# Binder design review: an RNA polymerase alpha subunit C-terminal domain-containing protein

The target was an RNA polymerase alpha subunit C-terminal domain-containing protein from Flavobacteriaceae.

Target sequence: MVTYKEFLKALEAVKKFKEQISDLHRDVEDKVGTISNFIGVDKDTKIYRLPLSKRTMNILREMNQIDFLEGTTKDLAKISLKELSRTKNAGRKTIDEIKKLCLFANLEMKT

Starting minibinder: SNPSDAGLSPAERAMAAMYRRTARVLIPELRGDIDLFRKLLAQLRIQRVDDRFGRRLKRQIRDAMAEPRRLIRRLQRFVQ

This is the structural model for those sequences.
Amino acid sequence: MVTYKEFLKALEAVKKFKEQISDLHRDVEDKVGTISNFIGVDKDTKIYRLPLSKRTMNILREMNQIDFLEGTTKDLAKISLKELSRTKNAGRKTIDEIKKLCLFANLEMKT
Amino acid sequence: SNPSDAGLSPAERAMAAMYRRTARVLIPELRGDIDLFRKLLAQLRIQRVDDRFGRRLKRQIRDAMAEPRRLIRRLQRFVQ
Repeated sequence: MVTYKEFLKALEAVKKFKEQISDLHRDVEDKVGTISNFIGVDKDTKIYRLPLSKRTMNILREMNQIDFLEGTTKDLAKISLKELSRTKNAGRKTIDEIKKLCLFANLEMKT
Repeated sequence: SNPSDAGLSPAERAMAAMYRRTARVLIPELRGDIDLFRKLLAQLRIQRVDDRFGRRLKRQIRDAMAEPRRLIRRLQRFVQ
């Protein structure tokens, strides 16, 4: 059986860890800007609600590969990197933005 | 009643139930923290933060990821 003392030690360790992660999170935001815009993004987030640039949104509309109103991040990840790289107006910045979004949603993009 | 509580007094059962409730709340939170660390590392990689400060920060995050995994293993003993 776990003792009360072992339980309290575990809670203290969790508290110390939560303070450490807060510091590390702040250090990353200070270096690269806020990432909080993407933290709420998951596989079921509607595409029109994604914090993507206007340029990237326009490219996705023009590709016409996904349902822009009902599609989700999961559907966005189904567009292959190969297909994105062949799209004339989808430069490195657009591809990196989509890759970053999929990484935050814990989705693997097709190759 | 939980079969793991066989032979425990009423007070001991109440404590074990509290430990289980607390662990069941904390374990998913710590798994979310691991996901946050992956996102922070991904952000630094995508933004190509490769200067001395950036390399130190990536190392600190990678080293820190072991802690929530260790804490989850400790808390899982409470759930049993």

All structures and binding effects described here were predicted computationally, and none was measured in an experiment.

## 1. L44F

The binder's Leu44, in helix 1, packed against target Val28. Replacing it with phenylalanine was computed to be neutral, so the starting design remained the running best. The ring also reached target Val32, but contacts lost elsewhere may have offset this.

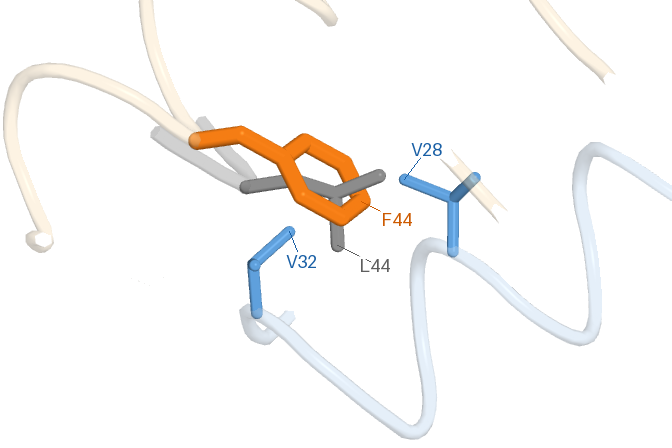
L44F, with the old side chain gray, the new one orange, and target Val28 and Val32 blue. The close-ups each come from a single predicted structure, whose polar contacts are dashed; the description keeps to bonds found in a majority of the models.

## 2. L36F+K39R+L71F

Binder Leu36 touched target Ile21 and Ile39, Lys39 met target Phe104, and Leu71 in helix 2 lay against target Ala13, Val14 and Phe17. The predicted effect was strongly negative. No reliable bound structure emerged, leaving crowding by the new rings as only a possibility.

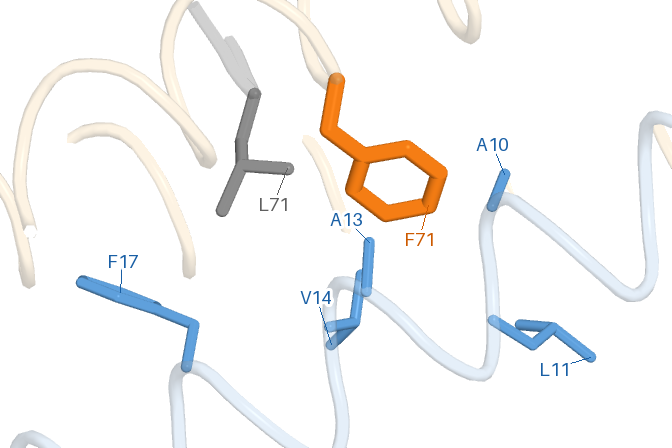
L71F beside target Ala13, Val14 and Phe17.

## 3. E12D+D33H+R38W

In binder helix 1, Glu12 touched target Met1, Asp33 contacted target Phe17, Lys18 and Ile21, and Arg38 hydrogen-bonded to target Asn106. This variant was predicted to bind worse. His33 kept the packing but lost a salt bridge to target Lys18, and Trp38 found no stable partner. Either polar loss could have contributed.

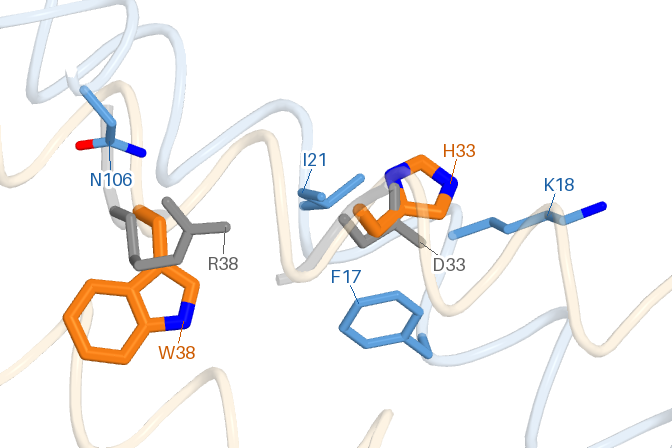
D33H and R38W with target Phe17, Lys18, Ile21 and Asn106.

## 4. R38I+L40M+L71F

This step replaced binder Arg38, beside target Asn106; Leu40, against target His25, Val28 and Ile35; and Leu71, on the patch around target Val14. The mutations were expected to hurt. The binder could not be placed confidently, so the cause stayed unresolved.

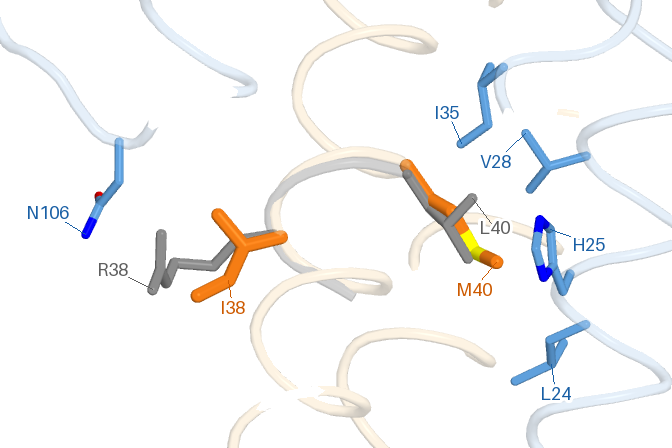
L40M and R38I overlaid on the earlier pose, with target His25, Val28, Ile35 and Asn106.

## 5. K39W+I46Q+R48Y

Binder Lys39 rested on target Phe104 and Ile46 on target Lys100 and Leu103, while the loop's Arg48 had no steady partner. The combination was computed to be unfavorable. Its binding geometry was too uncertain for contacts to explain why.

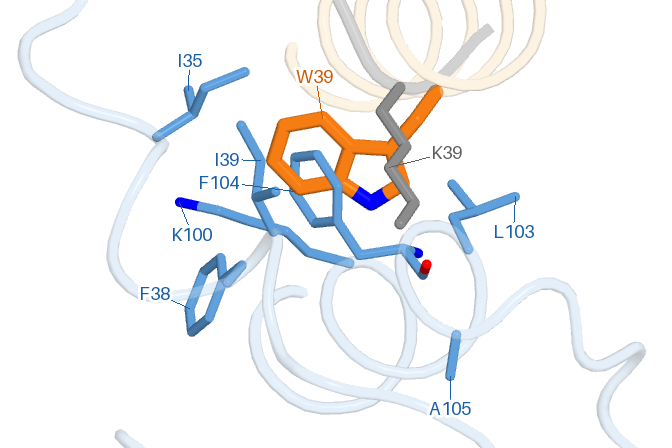
K39W overlaid on the earlier pose, near target Ile39, Leu103 and Phe104.

## 6. L26W+Q47I+F53Q

Binder Leu26, Gln47 and Phe53 touched target Val14, Val32 and Lys31, respectively. The predicted effect of replacing them was negative. Trp26 added target Lys18, Ile47 added target Ile35 and Ser36, and Gln53 hydrogen-bonded to target Lys31. These gains did not explain the decline.

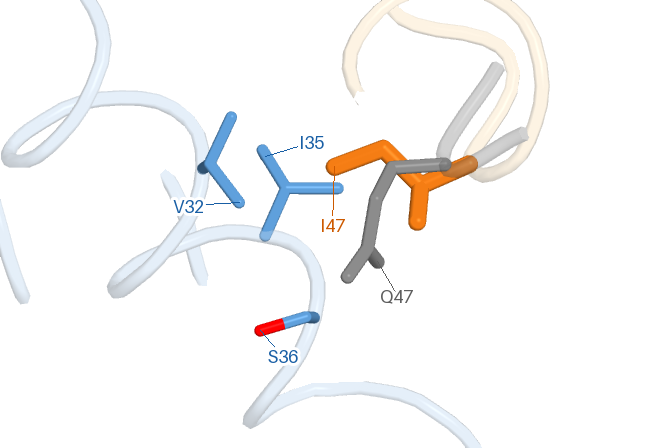
Q47I with target Val32, Ile35 and Ser36, the old binder overlaid on the new pose.

## 7. P68G

Pro68, within binder helix 2, packed against target Phe17. Glycine was computed to be strongly favorable, and this variant became the running best. Gly68 only grazed that ring, while binder Leu30, Phe37 and Leu44 gained target Val14, His25 and Val32, respectively, and some other packing was lost. Removing proline may have relieved helix strain or crowding. Because glycine itself is a poor helix former, the extra room plausibly mattered.

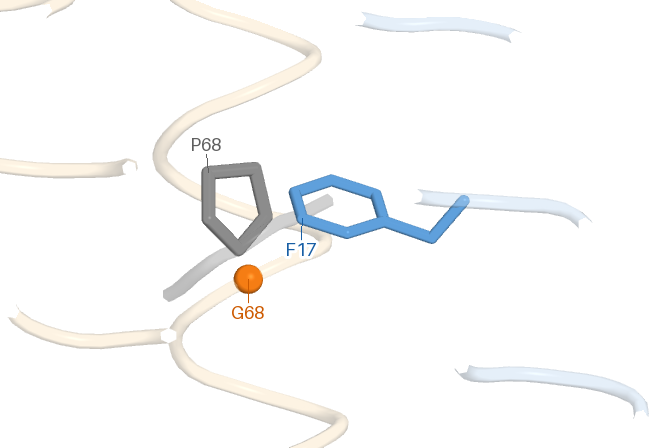
P68G opposite target Phe17.

## 8. I61Y+E67K+F78K

Along binder helix 2, Ile61 touched target Leu24 and Val28, Glu67 met target Phe17, and Phe78 covered target Val2, Phe7 and Ala10. The variant was predicted to bind worse. Tyr61 hydrogen-bonded to target His25 and Lys78 paired with target Glu6. These gains perhaps failed to repay the lost aromatic packing and binder Tyr19's lost bond to the backbone of target Tyr4.

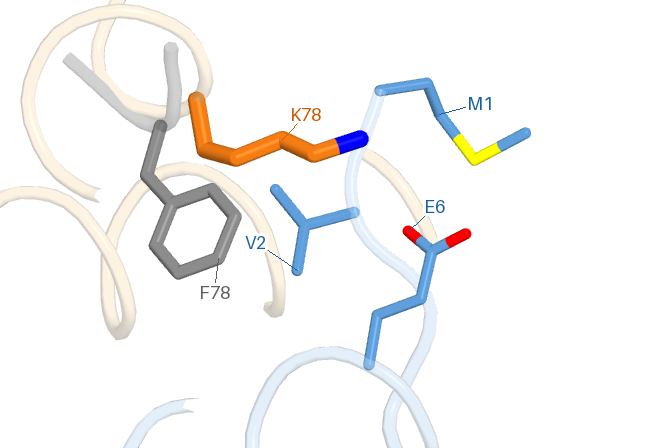
F78K with target Met1, Val2 and Glu6, the old binder overlaid on the new pose.

## 9. A64Y+L71F+F78H

Binder Ala64 lightly brushed target Phe17, Ile21 and Leu24, while Leu71 and Phe78 covered the patches around target Val14 and Phe7. These mutations were expected to hurt badly. As with both earlier L71F combinations, no dependable pose resulted. That suggested limited room at position 71, although L71F was never isolated.

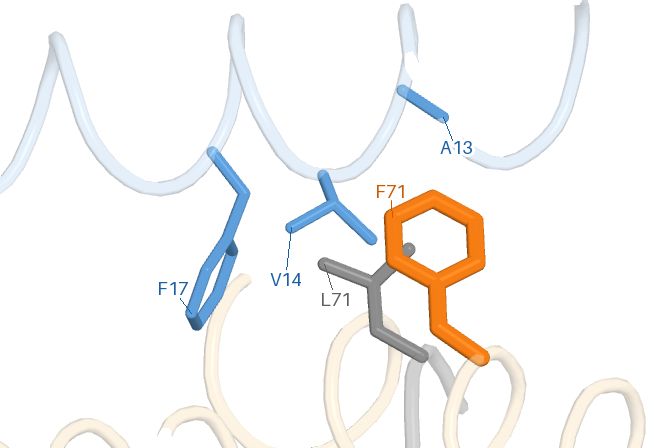
L71F facing target Ala13, Val14 and Phe17.

## 10. L26Y+I61F+R74W

Binder Leu26 contacted target Val14, Ile61 target Leu24 and Val28, and Arg74 target Ala10. The aromatic replacements were computed to be unfavorable. Tyr26 reached target Leu11 and Trp74 added target Glu6 and Lys9, but binder Leu30 and Phe37 lost packing. The added bulk may have shifted the helices.

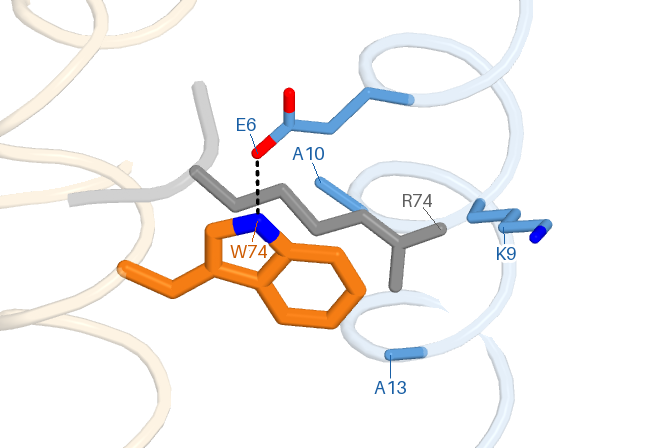
R74W beside target Glu6, Lys9, Ala10 and Ala13.

## 11. I61L

Binder Ile61 sat against target Leu24 and Val28. Leucine left predicted binding essentially unchanged and was not kept. It touched the same residues, suggesting that either branching pattern fitted.

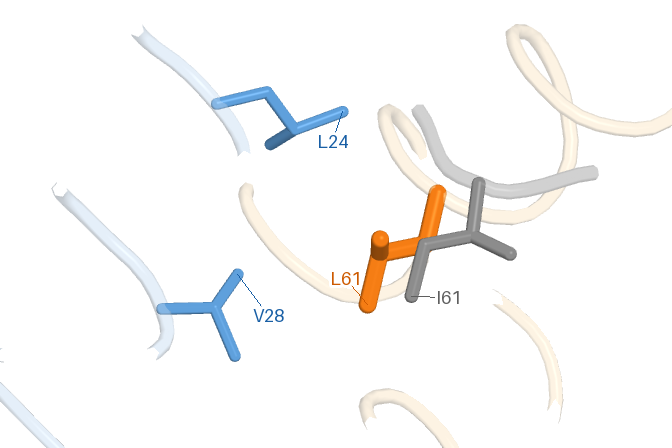
I61L with target Leu24 and Val28.

## 12. Q60R

Gln60, in binder helix 2, touched target Leu24. The predicted effect of arginine was neutral, and the running best stood. Arg60 retained that contact and formed a salt bridge with target Asp27, whose benefit was perhaps offset by the cost of shedding water.

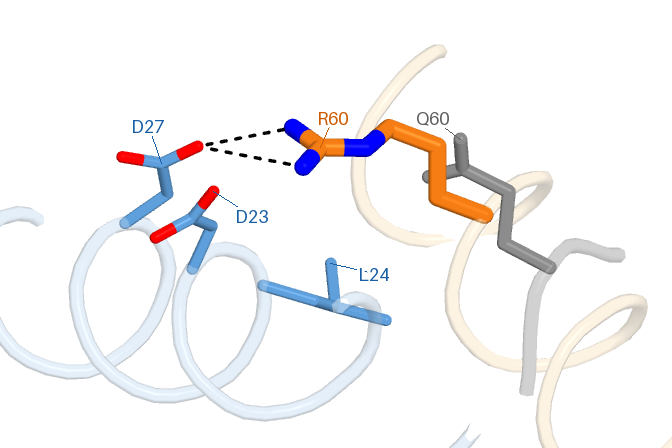
Q60R near target Asp23, Leu24 and Asp27.

## 13. Q43V

Gln43, in binder helix 1, touched target Val32 and hydrogen-bonded to the backbone of target Leu103. The valine variant was predicted to bind much better and became the running best, retaining P68G. Val43 nestled among target Val32, Lys100 and Phe104. A compact nonpolar group probably suited these surroundings, including lysine's hydrocarbon stem, better than an amide did.

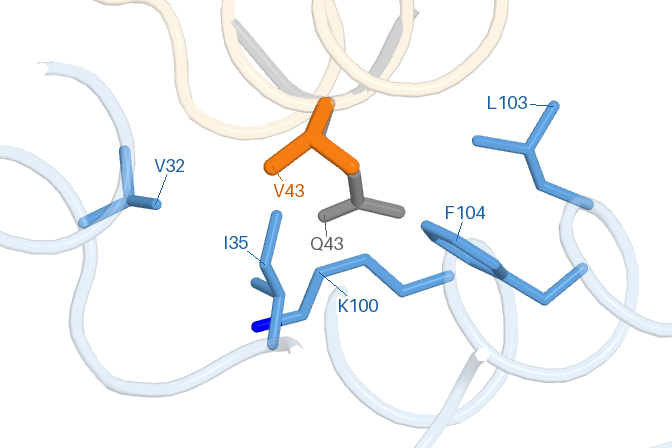
Q43V with target Val32, Lys100, Leu103 and Phe104, the old binder overlaid on the new pose.

## 14. F53E+Q60R+I61L

Binder Phe53 leaned on target Lys31, Gln60 touched target Leu24, and Ile61 now only skimmed target Leu24 and Val28. Together the mutations were expected to help, and all three entered the running best. Glu53 and Arg60 formed salt bridges with target Lys31 and Asp27, respectively, while Leu61 met target Leu24. Charge matching was a plausible reason. Q60R and I61L had each been neutral on an earlier background, but F53E was never tested alone, so credit belonged to the set.

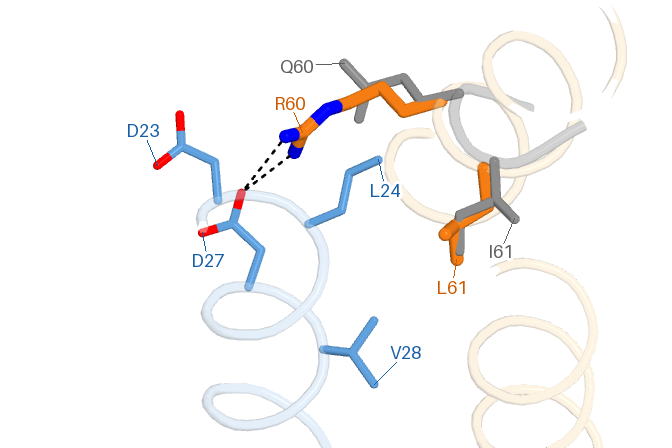
Q60R and I61L with target Asp23, Leu24, Asp27 and Val28.

## 15. Q47K

Gln47, at the end of binder helix 1, touched target Val32 and hydrogen-bonded to target Lys100. Lysine was computed to be strongly unfavorable. Only the contact with target Val32 survived. Lysine cannot accept the hydrogen bond, and its charge was probably repelled by target Lys100.

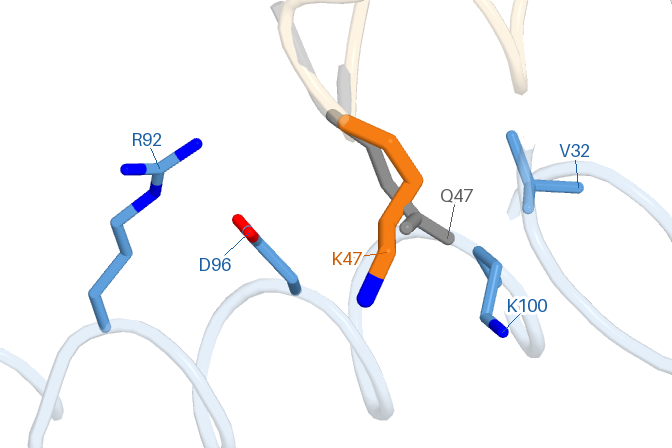
Q47K among target Val32, Arg92, Asp96 and Lys100.

## 16. E12I+A16S+L75F

Binder Glu12 and Ala16 lacked stable contacts in the running best, and Leu75 scarcely reached target Ala10 and Val14. Predicted binding stayed about level, so the mutations were not kept. Ile12 met target Met1, and Phe75 covered target Phe7, Ala10, Leu11 and Val14. Why this extra packing brought no gain was unclear.

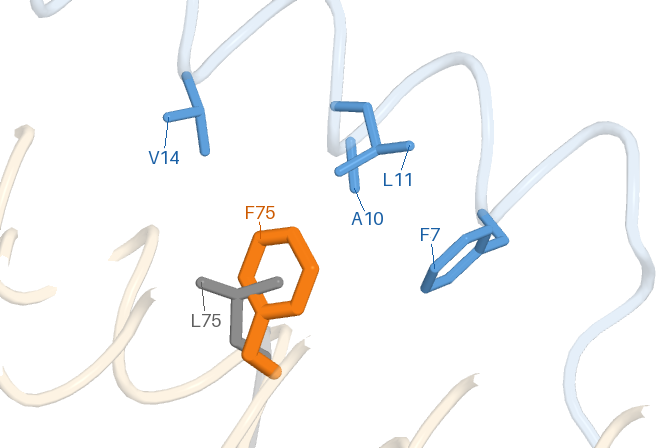
L75F against target Phe7, Ala10, Leu11 and Val14.

## 17. L44M+I46Q+L57E

Binder Leu44 touched target Val28, Ile46 spanned target Asp96, Lys99 and Lys100, and Leu57 lay on target Asp27 and Val28. The variant was predicted to bind far worse. Met44 added target Lys31, but Gln46 retained only target Lys99, and Glu57 sat close to target Asp27. Charge repulsion and lost nonpolar packing were both plausible causes.

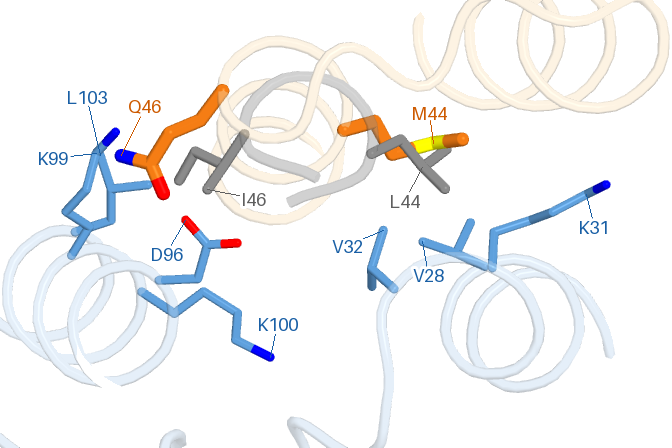
I46Q and L44M with target Val28, Lys31, Asp96, Lys99 and Lys100.

## 18. E12D+F37I+Q47M

Binder Glu12 had no steady partner, Phe37 covered target Phe17, Ile21 and Leu24, and Gln47 contacted target Val32 and Lys100. The predicted effect was negative. Asp12 reached target Met1, but Ile37 lost target Leu24, and Met47 packed without the hydrogen bond to target Lys100. Either loss may have mattered.

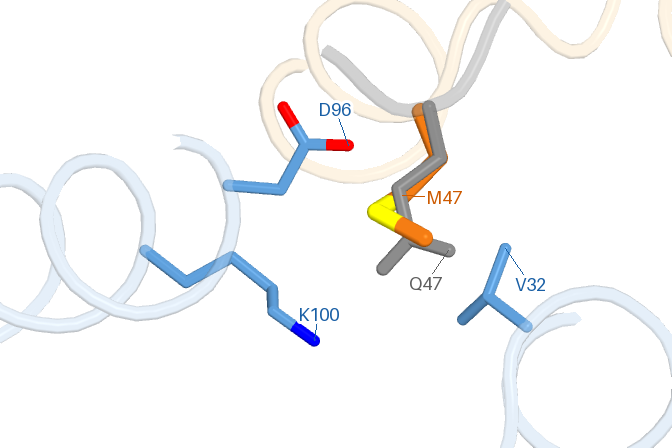
Q47M beside target Val32, Asp96 and Lys100.

## 19. G68E

Binder Gly68 made only glancing contact with target Phe17. Glutamate was expected to hurt. It pressed against the ring, while binder Leu26 lost target Val14 and Glu29 lost its salt bridge to target Lys18. As with proline, a larger residue here may have kept the binder from settling closely.

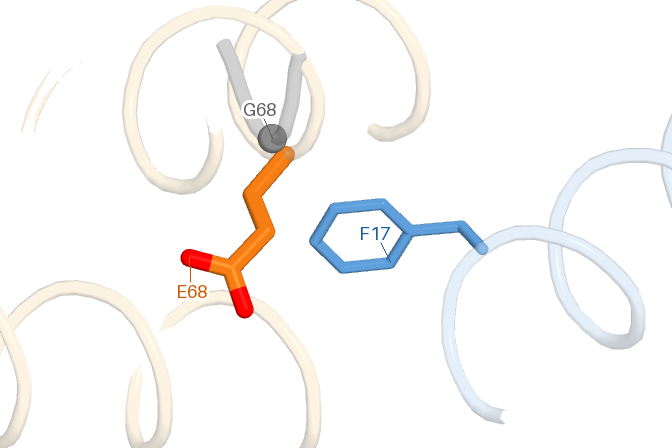
G68E opposite target Phe17.

## The resulting design

The best design overall carried Q43V+F53E+Q60R+I61L+P68G. It was predicted to bind far better than the start, with a confidently modelled interface.

Final sequence: SNPSDAGLSPAERAMAAMYRRTARVLIPELRGDIDLFRKLLAVLRIQRVDDREGRRLKRRLRDAMAEGRRLIRRLQRFVQ

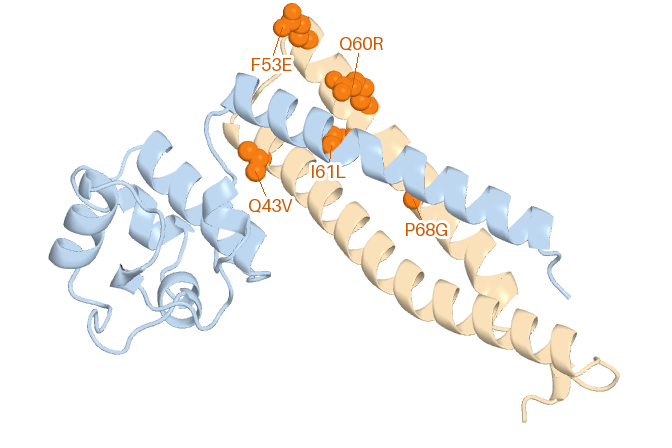
The final complex, with the target pale blue, the binder pale orange and side chains that differ from the start as orange spheres.

## What the predictions favored

The predictions favored nonpolar coverage of the target's long helix. Binder Tyr19 and Phe78 covered target Phe7, Leu26, Leu30 and Leu71 gathered around target Val14, Phe37 spanned target Phe17 to Leu24, and Leu40, Leu44 and Leu57 met target Val28. The clearest single-mutation evidence supported glycine at binder position 68, a compact hydrophobic valine at 43, and a neutral hydrogen-bond acceptor, glutamine, at 47.

The favored design also matched charges, with binder Glu29 and Asp33 facing target Lys18, Asp51 and Glu53 facing target Lys31, and Arg60 facing target Asp27.

The predictions disfavored lysine at binder position 47 and proline or glutamate at 68. Less certainly, because the evidence came from combinations, they argued against phenylalanine at 71, an acid at 57, and polar replacements at 46 or 78. Extra contacts from larger side chains did not reliably improve predicted binding.